# Side-chain choices in a nanobody against a ChsH2 OB-fold protein

The surface this nanobody covers on its target, a ChsH2 C-terminal OB-fold domain-containing protein from Geobacteraceae, has two main parts. One is an N-terminal segment, where a glycine-rich loop runs into a largely charged strand. The other is a neighbouring patch of strands and loops that mixes hydrophobic, polar and acidic side chains. All structures and outcomes here are computer predictions, not measurements.

Target sequence: MSVSSGGGREMERRGTIYTYSVVHSGIGAFQEITPYVLAVVEENMKKRMARVVGYSDKTAITIGMEVTFLTDDERGNPVYTFG

Starting nanobody: QVQLQESGGGLVQAGGSLRLSCAASGSISASNPMGWYRQAPGKQREFVAISHGEYILYAGSVKGRFTISRDNAKNTVYLQMNSLEPEDTAVYYCNVRFDGLIYWGQGTQVTVSA

The two are predicted to dock like this:
């Protein structure tokens, strides 16, 4: 992703959920282990393991639904959001 | 069409604090994600924080020191930066996602001296 930096606009990147798991971790952590989604997300015919944020108990997840790219994390793994 | 205006950058000593602001024009609502990114000289632009509805995400390197907040009535996002370190030196960019596009601000320089 190197289309633009500083001033300007670019198109949002979107992917689709190929497969997913909702991770519920009640173990030991404090500070709320909120449920989170790990997914294989397909974008431009390439599948990548990703975190999908913005999950709540009202979020309906389906295979093939669109998600919106937010950022790569420090390790280079993509983060998407529902919506 | 959306335009963004960052402010609040400057020179500060290590350990100090700064508060950045970014006001968006246009018909933005709470459902439009707004966020902060930064780029240091010779490095790739990196994610800092994003606010999307009730969801907030921070980069690991700033968690606990930086706080993003938002005033939806003013279409403005803030970044409170505490316990600043020299490695936080960068141009800080605001963005907003609206109608399938990402709009970027021009950036504001933050310089943290040792």
């Amino acid at each position: 992703m190197s289309v633009s930096s500083g001033g300007g606009r670019e198109m949002e990147r979107r992917g689709t959920i190929y497969t997913y798991s909702v991770v519920h971790s009640g173990i030991g952590a404090f500070q709320e282990i909120t449920p989170y989604v790990l997914a294989v997300v397909e974008e431009n015919m390439k599948k990548r393991m990703a975190r999908v944020v913005g999950y709540s108990d009202k979020t309906a997840i389906t295979i093939g639904m669109e998600v919106t790219f937010l950022t790569d994390d420090e390790r280079g793994n993509p983060v998407y959001t529902f919506g | 069409q959306v335009q963004l205006q960052e402010s609040g950058g400057g020179l500060v000593q290590a350990g100090g604090s700064l508060r950045l602001s970014c006001a968006a024009s246009g018909s933005i609502s709470a459902s439009n994600p707004m966020g902060w990114y930064r780029q240091a000289p010779g490095k790739q632009r990196e994610f800092v924080a994003i606010s999307h509805g009730e969801y907030i995400l921070y980069a690991g390197s700033v968690k606990g020191r930086f706080t993003i907040s938002r005033d939806n009535a003013k279409n403005t996002v803030y970044l409170q930066m505490n316990s600043l370190e020299p490695e936080d030196t960068a141009v800080y960019y605001c963005n907003v996602r609206f109608d399938g596009l990402i709009y970027w601000g021009q950036g504001t320089q933050v310089t943290v001296s040792a």

Residues are numbered sequentially along each chain, not by an antibody scheme. At the start, the nanobody's CDR3 and the framework after it form backbone hydrogen bonds along target G7 to E12, while CDR2 and other framework residues meet the patch around target L70. Each mutant is made from, and compared with, the best design so far, called the baseline.

## 1. I102M

With I102M in CDR3, computed binding goes down. Like isoleucine, methionine lies against target E10 and E12 and keeps the backbone hydrogen bond to E10. Elsewhere, binder G100 gains a hydrogen bond to target E12 and G60 loses one to target E74. The local contacts do not explain the decline, though a flexible chain may fit less snugly than a branched one.

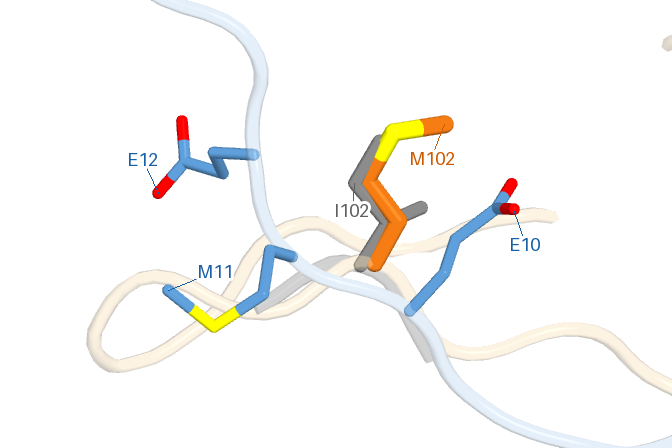
I102M beside target E10, M11 and E12, with the old side chain gray, the new one orange and target residues blue. In every panel, a dashed line is a polar contact in that particular model; the description keeps to bonds found in a majority of the models.

## 2. G100R/I102N

The CDR3 pair G100R/I102N is predicted to be harmful. R100 forms a salt bridge with target E66 but presses against the like-charged target R14. N102 keeps the backbone bond to target E10 while giving up isoleucine's packing on E10 and E12. Repulsion, lost packing or both could be responsible.

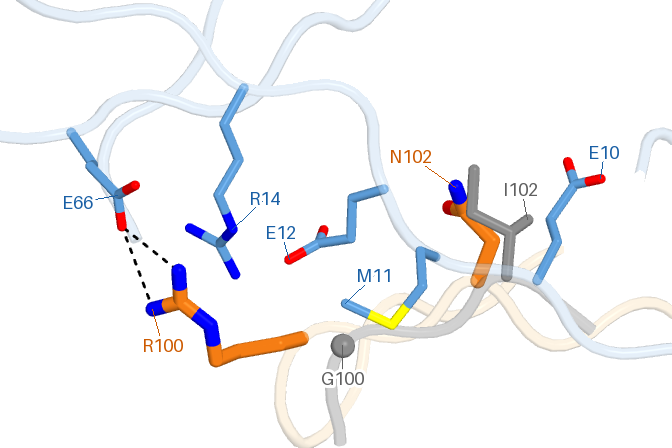
G100R/I102N with target E10, M11, E12, R14 and E66.

## 3. I102P

I102P lowers computed binding. The nanobody adopts a different pose, in which residue 102 has no stable contact with the target. Proline lacks an amide hydrogen and restricts the backbone, so it probably disrupts the strand-like pairing with target E10.

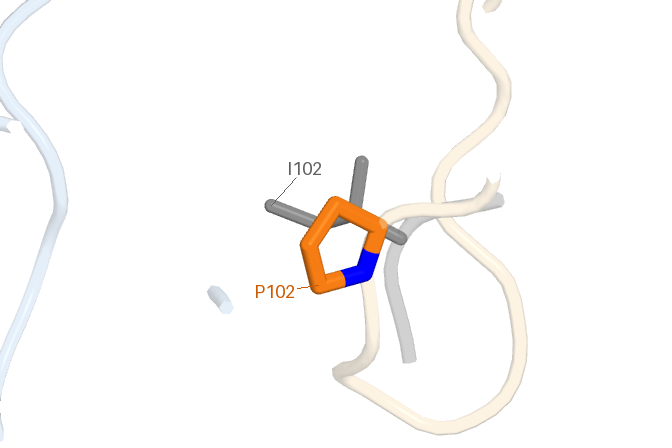
I102P, with the old binder laid onto the new pose and no target residue near enough to draw.

## 4. R97S/L101W

Computed binding goes up with R97S/L101W, both in CDR3. Whereas L101 touched only target M11, tryptophan spreads its broad ring over R9, E10 and M11. Serine merely grazes target E12, giving up arginine's packing on E12 and L70 and its hydrogen bonds to the F69 and L70 backbone. Wider coverage by tryptophan is a plausible cause, but removing arginine may also help. This mutant becomes the baseline.

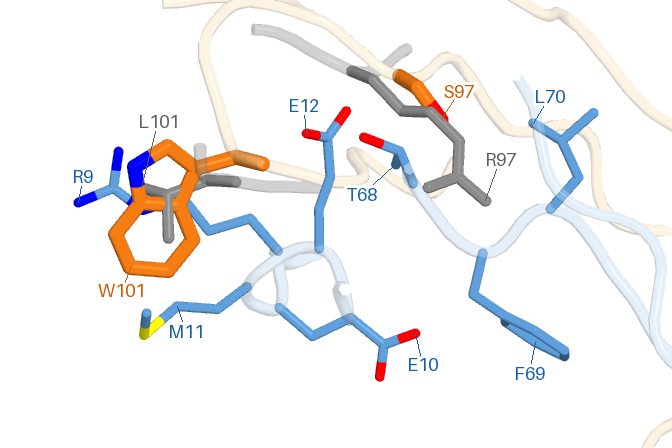
R97S/L101W with target R9 to E12 and T68 to L70.

## 5. N32D/S97H

N32D/S97H, in CDR1 and CDR3, is predicted to be helpful. Histidine reaches farther than serine, hydrogen bonding to target E12 and resting against E12 and L70. Binder Y103 also gains a hydrogen bond to target R9. Residue 32 makes no lasting contact in either form, so histidine is the likelier contributor, although neither change is tested alone. Both are carried forward.

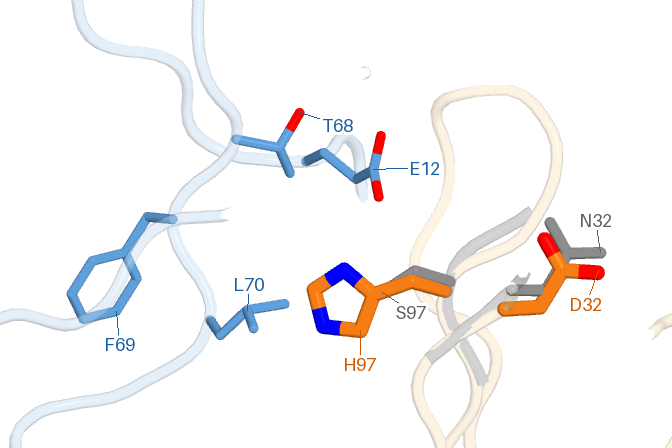
N32D/S97H with target E12, T68, F69 and L70.

## 6. P33S

P33S in CDR1 leaves computed binding about level. Proline sits against target L70, whereas serine only brushes it, suggesting that this contact is dispensable. The baseline keeps proline.

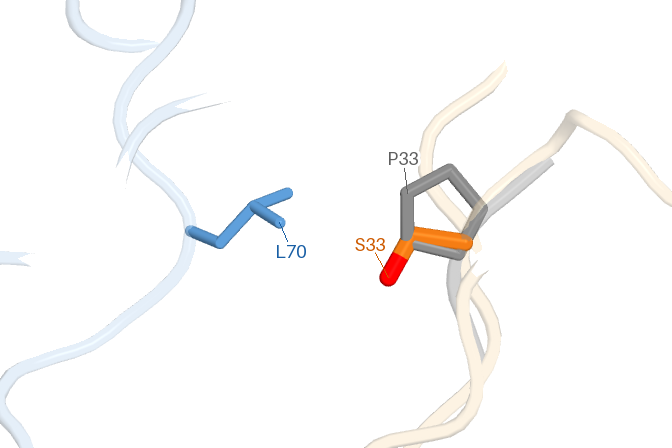
P33S beside target L70.

## 7. H97Y

Computed binding falls with H97Y. Tyrosine packs against target E12, T68 and L70 but loses histidine's hydrogen bond to E12. Binder R45 gains a salt bridge to target E10, while K63 loses one to target E74 and P33 leaves target L70. The larger ring may be an awkward fit despite touching more of the target.

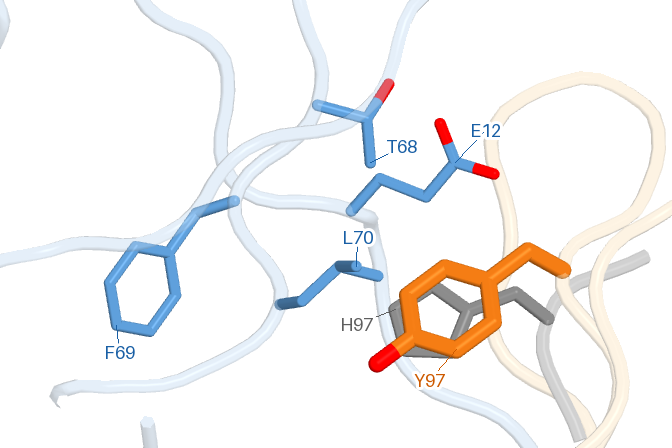
H97Y with target E12, T68, F69 and L70.

## 8. I50L

I50L in CDR2 raises computed binding. Both isomers pack against target L70, so the contacts alone do not account for the gain. Moving the branch one carbon outward may let the two hydrophobic side chains nest more closely. L50 joins the baseline.

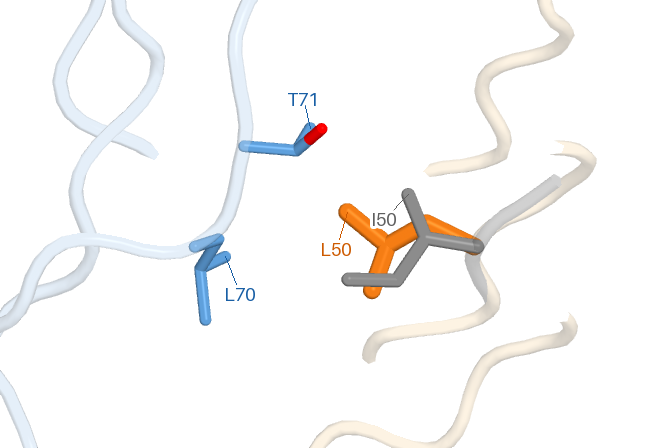
I50L beside target L70 and T71.

## 9. F98Y

The CDR3 substitution F98Y is predicted to be harmless. Either ring only skims target E12, and the added hydroxyl finds no partner on the target. With nothing gained, F98 stays.

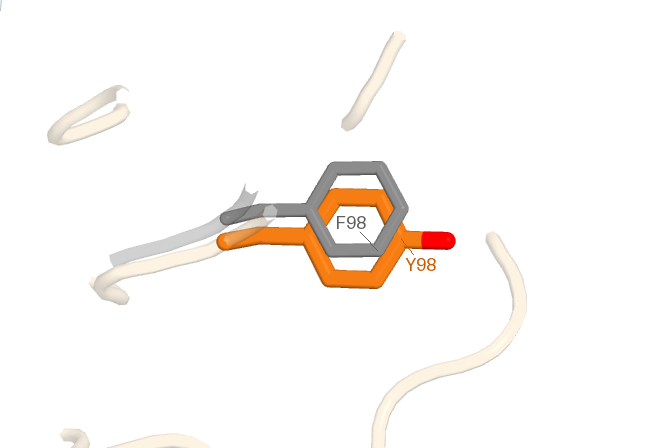
F98Y, with no target residue near enough to draw.

## 10. H97N/Y103D

With H97N/Y103D in CDR3, computed binding hardly moves. Asparagine preserves the hydrogen bond and packing at target E12 but no longer reaches L70. Aspartate replaces tyrosine's hydrogen bond to target R9 with a salt bridge, and binder Q1 also comes to rest on R9. The changes may each be neutral or may cancel, and neither is kept.

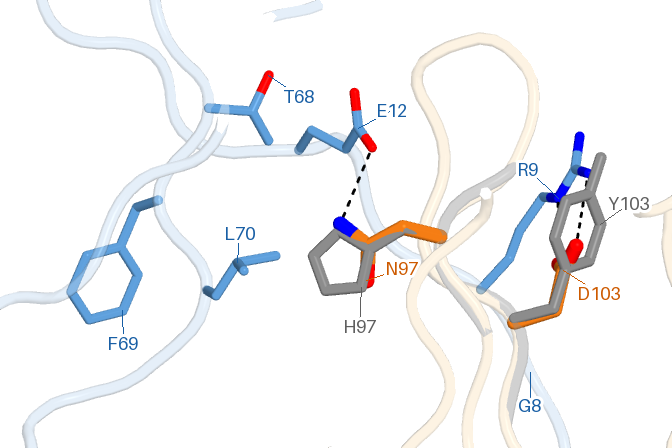
H97N/Y103D with target G8, R9, E12 and T68 to L70.

## 11. H52L

H52L in CDR2 makes little difference to computed binding. Histidine packs and hydrogen bonds at target T81, whereas leucine makes only glancing contact with V53, G54, L70 and T81. Binder Q106 takes over from Y93 against target G6. The bond to T81 appears inessential, but the baseline is unchanged.

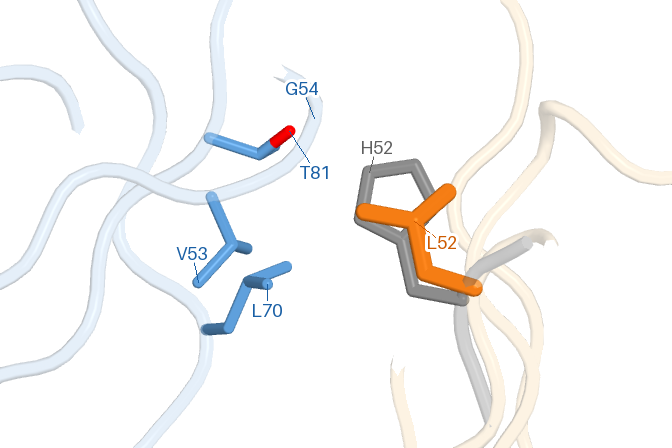
H52L with target V53, G54, L70 and T81.

## 12. L57V/I102T

L57V/I102T, in CDR2 and CDR3, sends computed binding down. The shorter valine nearly loses leucine's contact with target D73. Threonine retains the backbone bond to target E10 but not the packing on E10 and E12, and binder H52 stops packing on target T81. Both side chains shrink, so the lost surface at either could matter.

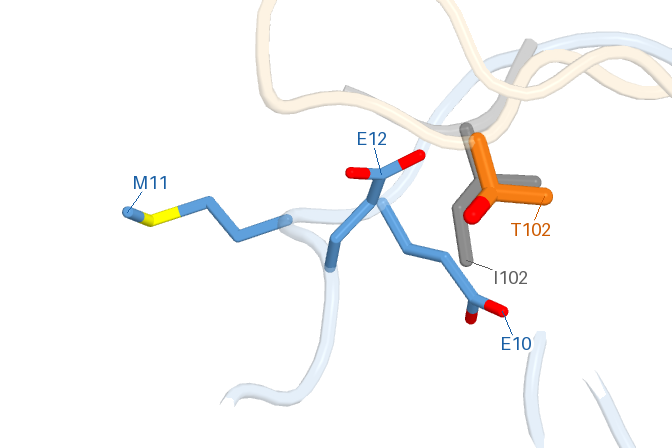
I102T beside target E10, M11 and E12.

## 13. H97R

Restoring the original arginine with H97R is predicted to be harmful. Arginine packs on target E12 and L70 as histidine does, forms a salt bridge with E12, and hydrogen bonds to the F69 and L70 backbone. These attractive-looking contacts do not explain the result. Confining a long, charged side chain may cost more than they repay.

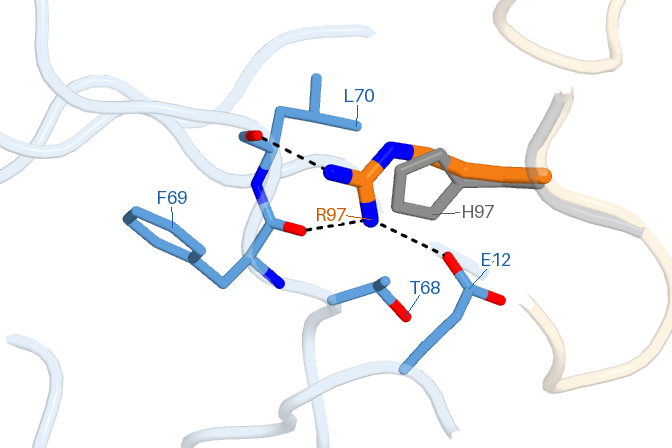
H97R with target E12, T68, F69 and L70.

## 14. E54D/F98R

Computed binding holds steady with E54D/F98R, in CDR2 and CDR3. Neither acid at 54 engages the target consistently, and arginine, like phenylalanine, only grazes target E12. Binder Y93 loses its contact with target G6, and Y103 its hydrogen bond to target R9. A positive charge near a glutamate brings no evident reward here, and the pair is set aside.

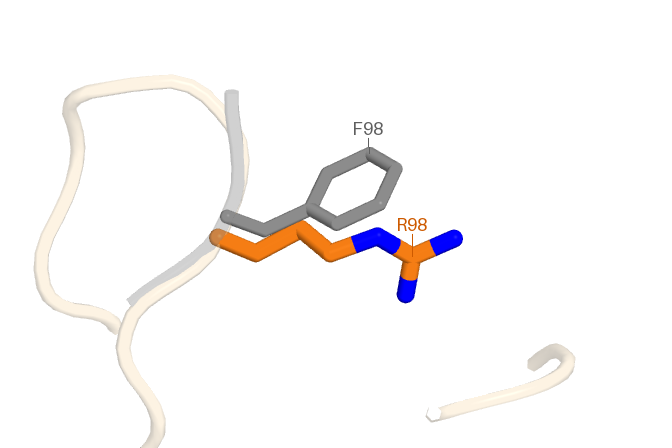
F98R, with no target residue near enough to draw.

## 15. H97T/G100S

Computed binding drops sharply with H97T/G100S. Threonine scarcely reaches target E12, forfeiting histidine's hydrogen bond and its packing on E12 and L70. S100 keeps the backbone bond to E12 and adds packing there, while binder Y103 loses its hydrogen bond to target R9. The loss at 97 may be compounded by replacing a glycine whose flexibility suits the loop, but the effects cannot be separated.

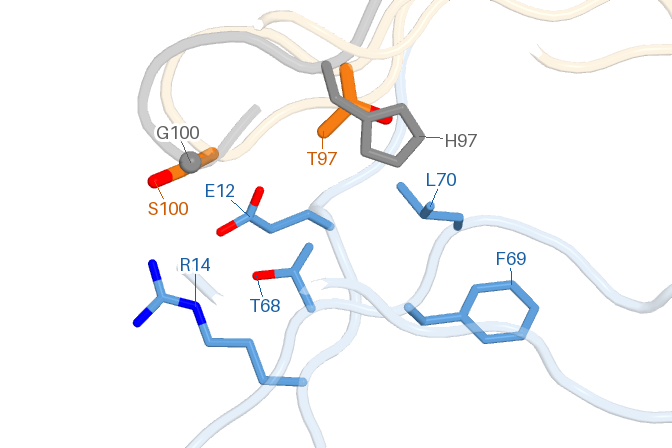
H97T/G100S with target E12, R14 and T68 to L70.

## 16. I102F

I102F weakens computed binding. The backbone bond to target E10 survives, but the ring packs on target E12 and L70, where isoleucine covered E10 and E12. Together with the methionine result, this suggests that position 102 needs a particular shape as well as hydrophobicity.

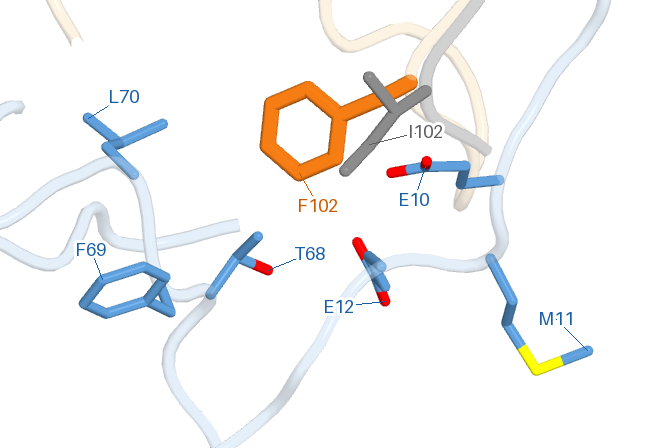
I102F with target E10 to E12 and T68 to L70.

## 17. P33I/G100Y

The prediction for P33I/G100Y is that it harms binding. Isoleucine preserves proline's contact with target L70, and Y100 keeps the backbone bond to target E12 while leaning on R14. However, binder Y55, L57 and H97 lose their packing on target V79, D73 and L70, respectively. Added bulk at either site may nudge the nanobody out of position.

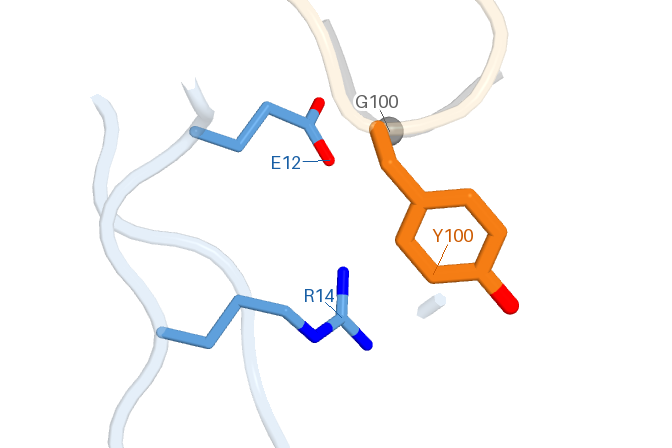
G100Y beside target E12 and R14.

## 18. F98N

F98N is predicted to be neutral. Asparagine is as marginal a neighbour of target E12 as phenylalanine was. Binder H52 loses its packing on target T81, and Y103 its hydrogen bond to target R9, at no apparent cost. Position 98 seems indifferent to side-chain type, and the baseline stands.

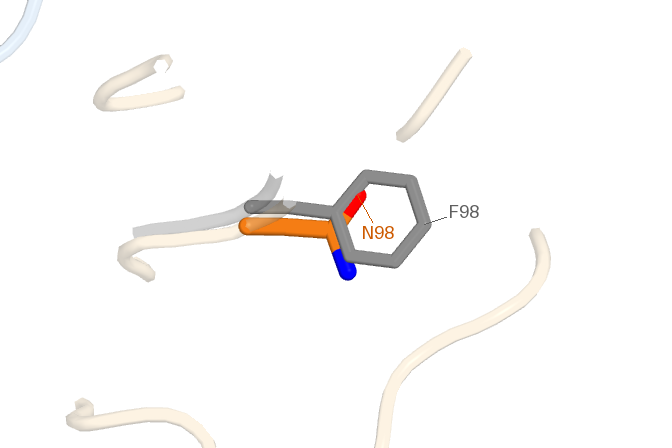
F98N, with no target residue near enough to draw.

## 19. Y55M

With Y55M in CDR2, computed binding declines. Tyrosine spans target V53 and V79, whereas methionine touches only V53. A broad, rigid ring probably covers this hydrophobic pair better than a narrow chain does, so Y55 is retained.

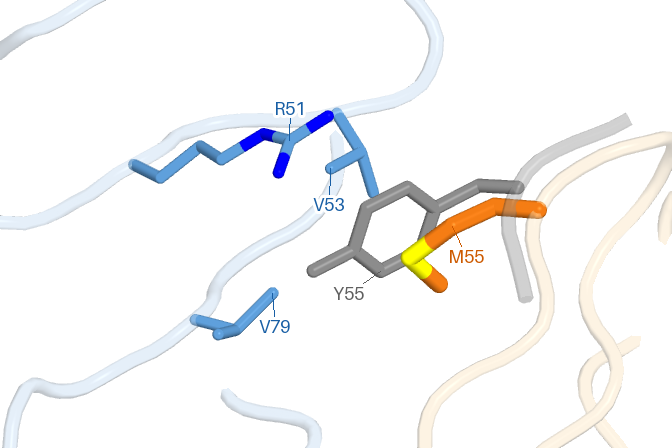
Y55M with target R51, V53 and V79.

## What the predictions favor at this surface

The best design is mutant 8, which carries N32D/I50L/R97H/L101W relative to the start. Its predicted binding is far better than that of the starting nanobody, and its interface is modelled with confidence.

Final nanobody: QVQLQESGGGLVQAGGSLRLSCAASGSISASDPMGWYRQAPGKQREFVALSHGEYILYAGSVKGRFTISRDNAKNTVYLQMNSLEPEDTAVYYCNVHFDGWIYWGQGTQVTVSA

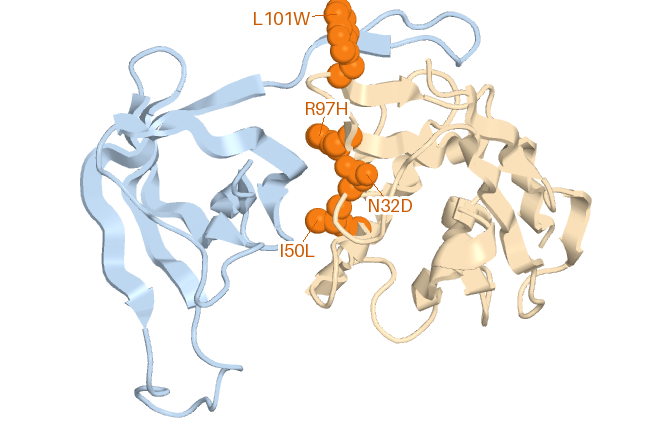
The final complex, with the target pale blue, the binder pale orange and side chains that differ from the start as orange spheres.

Along the target's N-terminal segment, the predictions favor intact backbone pairing, with binder G100, I102, W104 and G105 bonded to target E12, E10, G8 and G7. Position 102 prefers isoleucine, whose compact, branched chain lies across E10 and E12. Tryptophan at 101 covers target R9 to M11, although it is never tested alone. Position 103 meets target R9 with tyrosine, or with aspartate in one neutral double mutant.

Between target E12 and L70, binder position 97 appears to suit a medium-sized hydrogen-bonding residue, with histidine the best supported and asparagine a possible alternative. On the neighbouring patch, the predictions favor leucine at 50 against target L70 and tyrosine at 55 across target V53 and V79. Framework Y37 and F47 also contact target L70 and T71, but are not varied. Binder position 98 tolerates diverse side chains, and 33 and 52 each tolerate some change.

The predictions argue against arginine or tyrosine at 97, methionine at 55, and proline, methionine or phenylalanine at 102. Small polar residues at 102, threonine at 97 and any side chain at 100 also call for caution, although they appear only in double mutants. On this surface, a well-fitting shape is a better guide to predicted binding than an added salt bridge.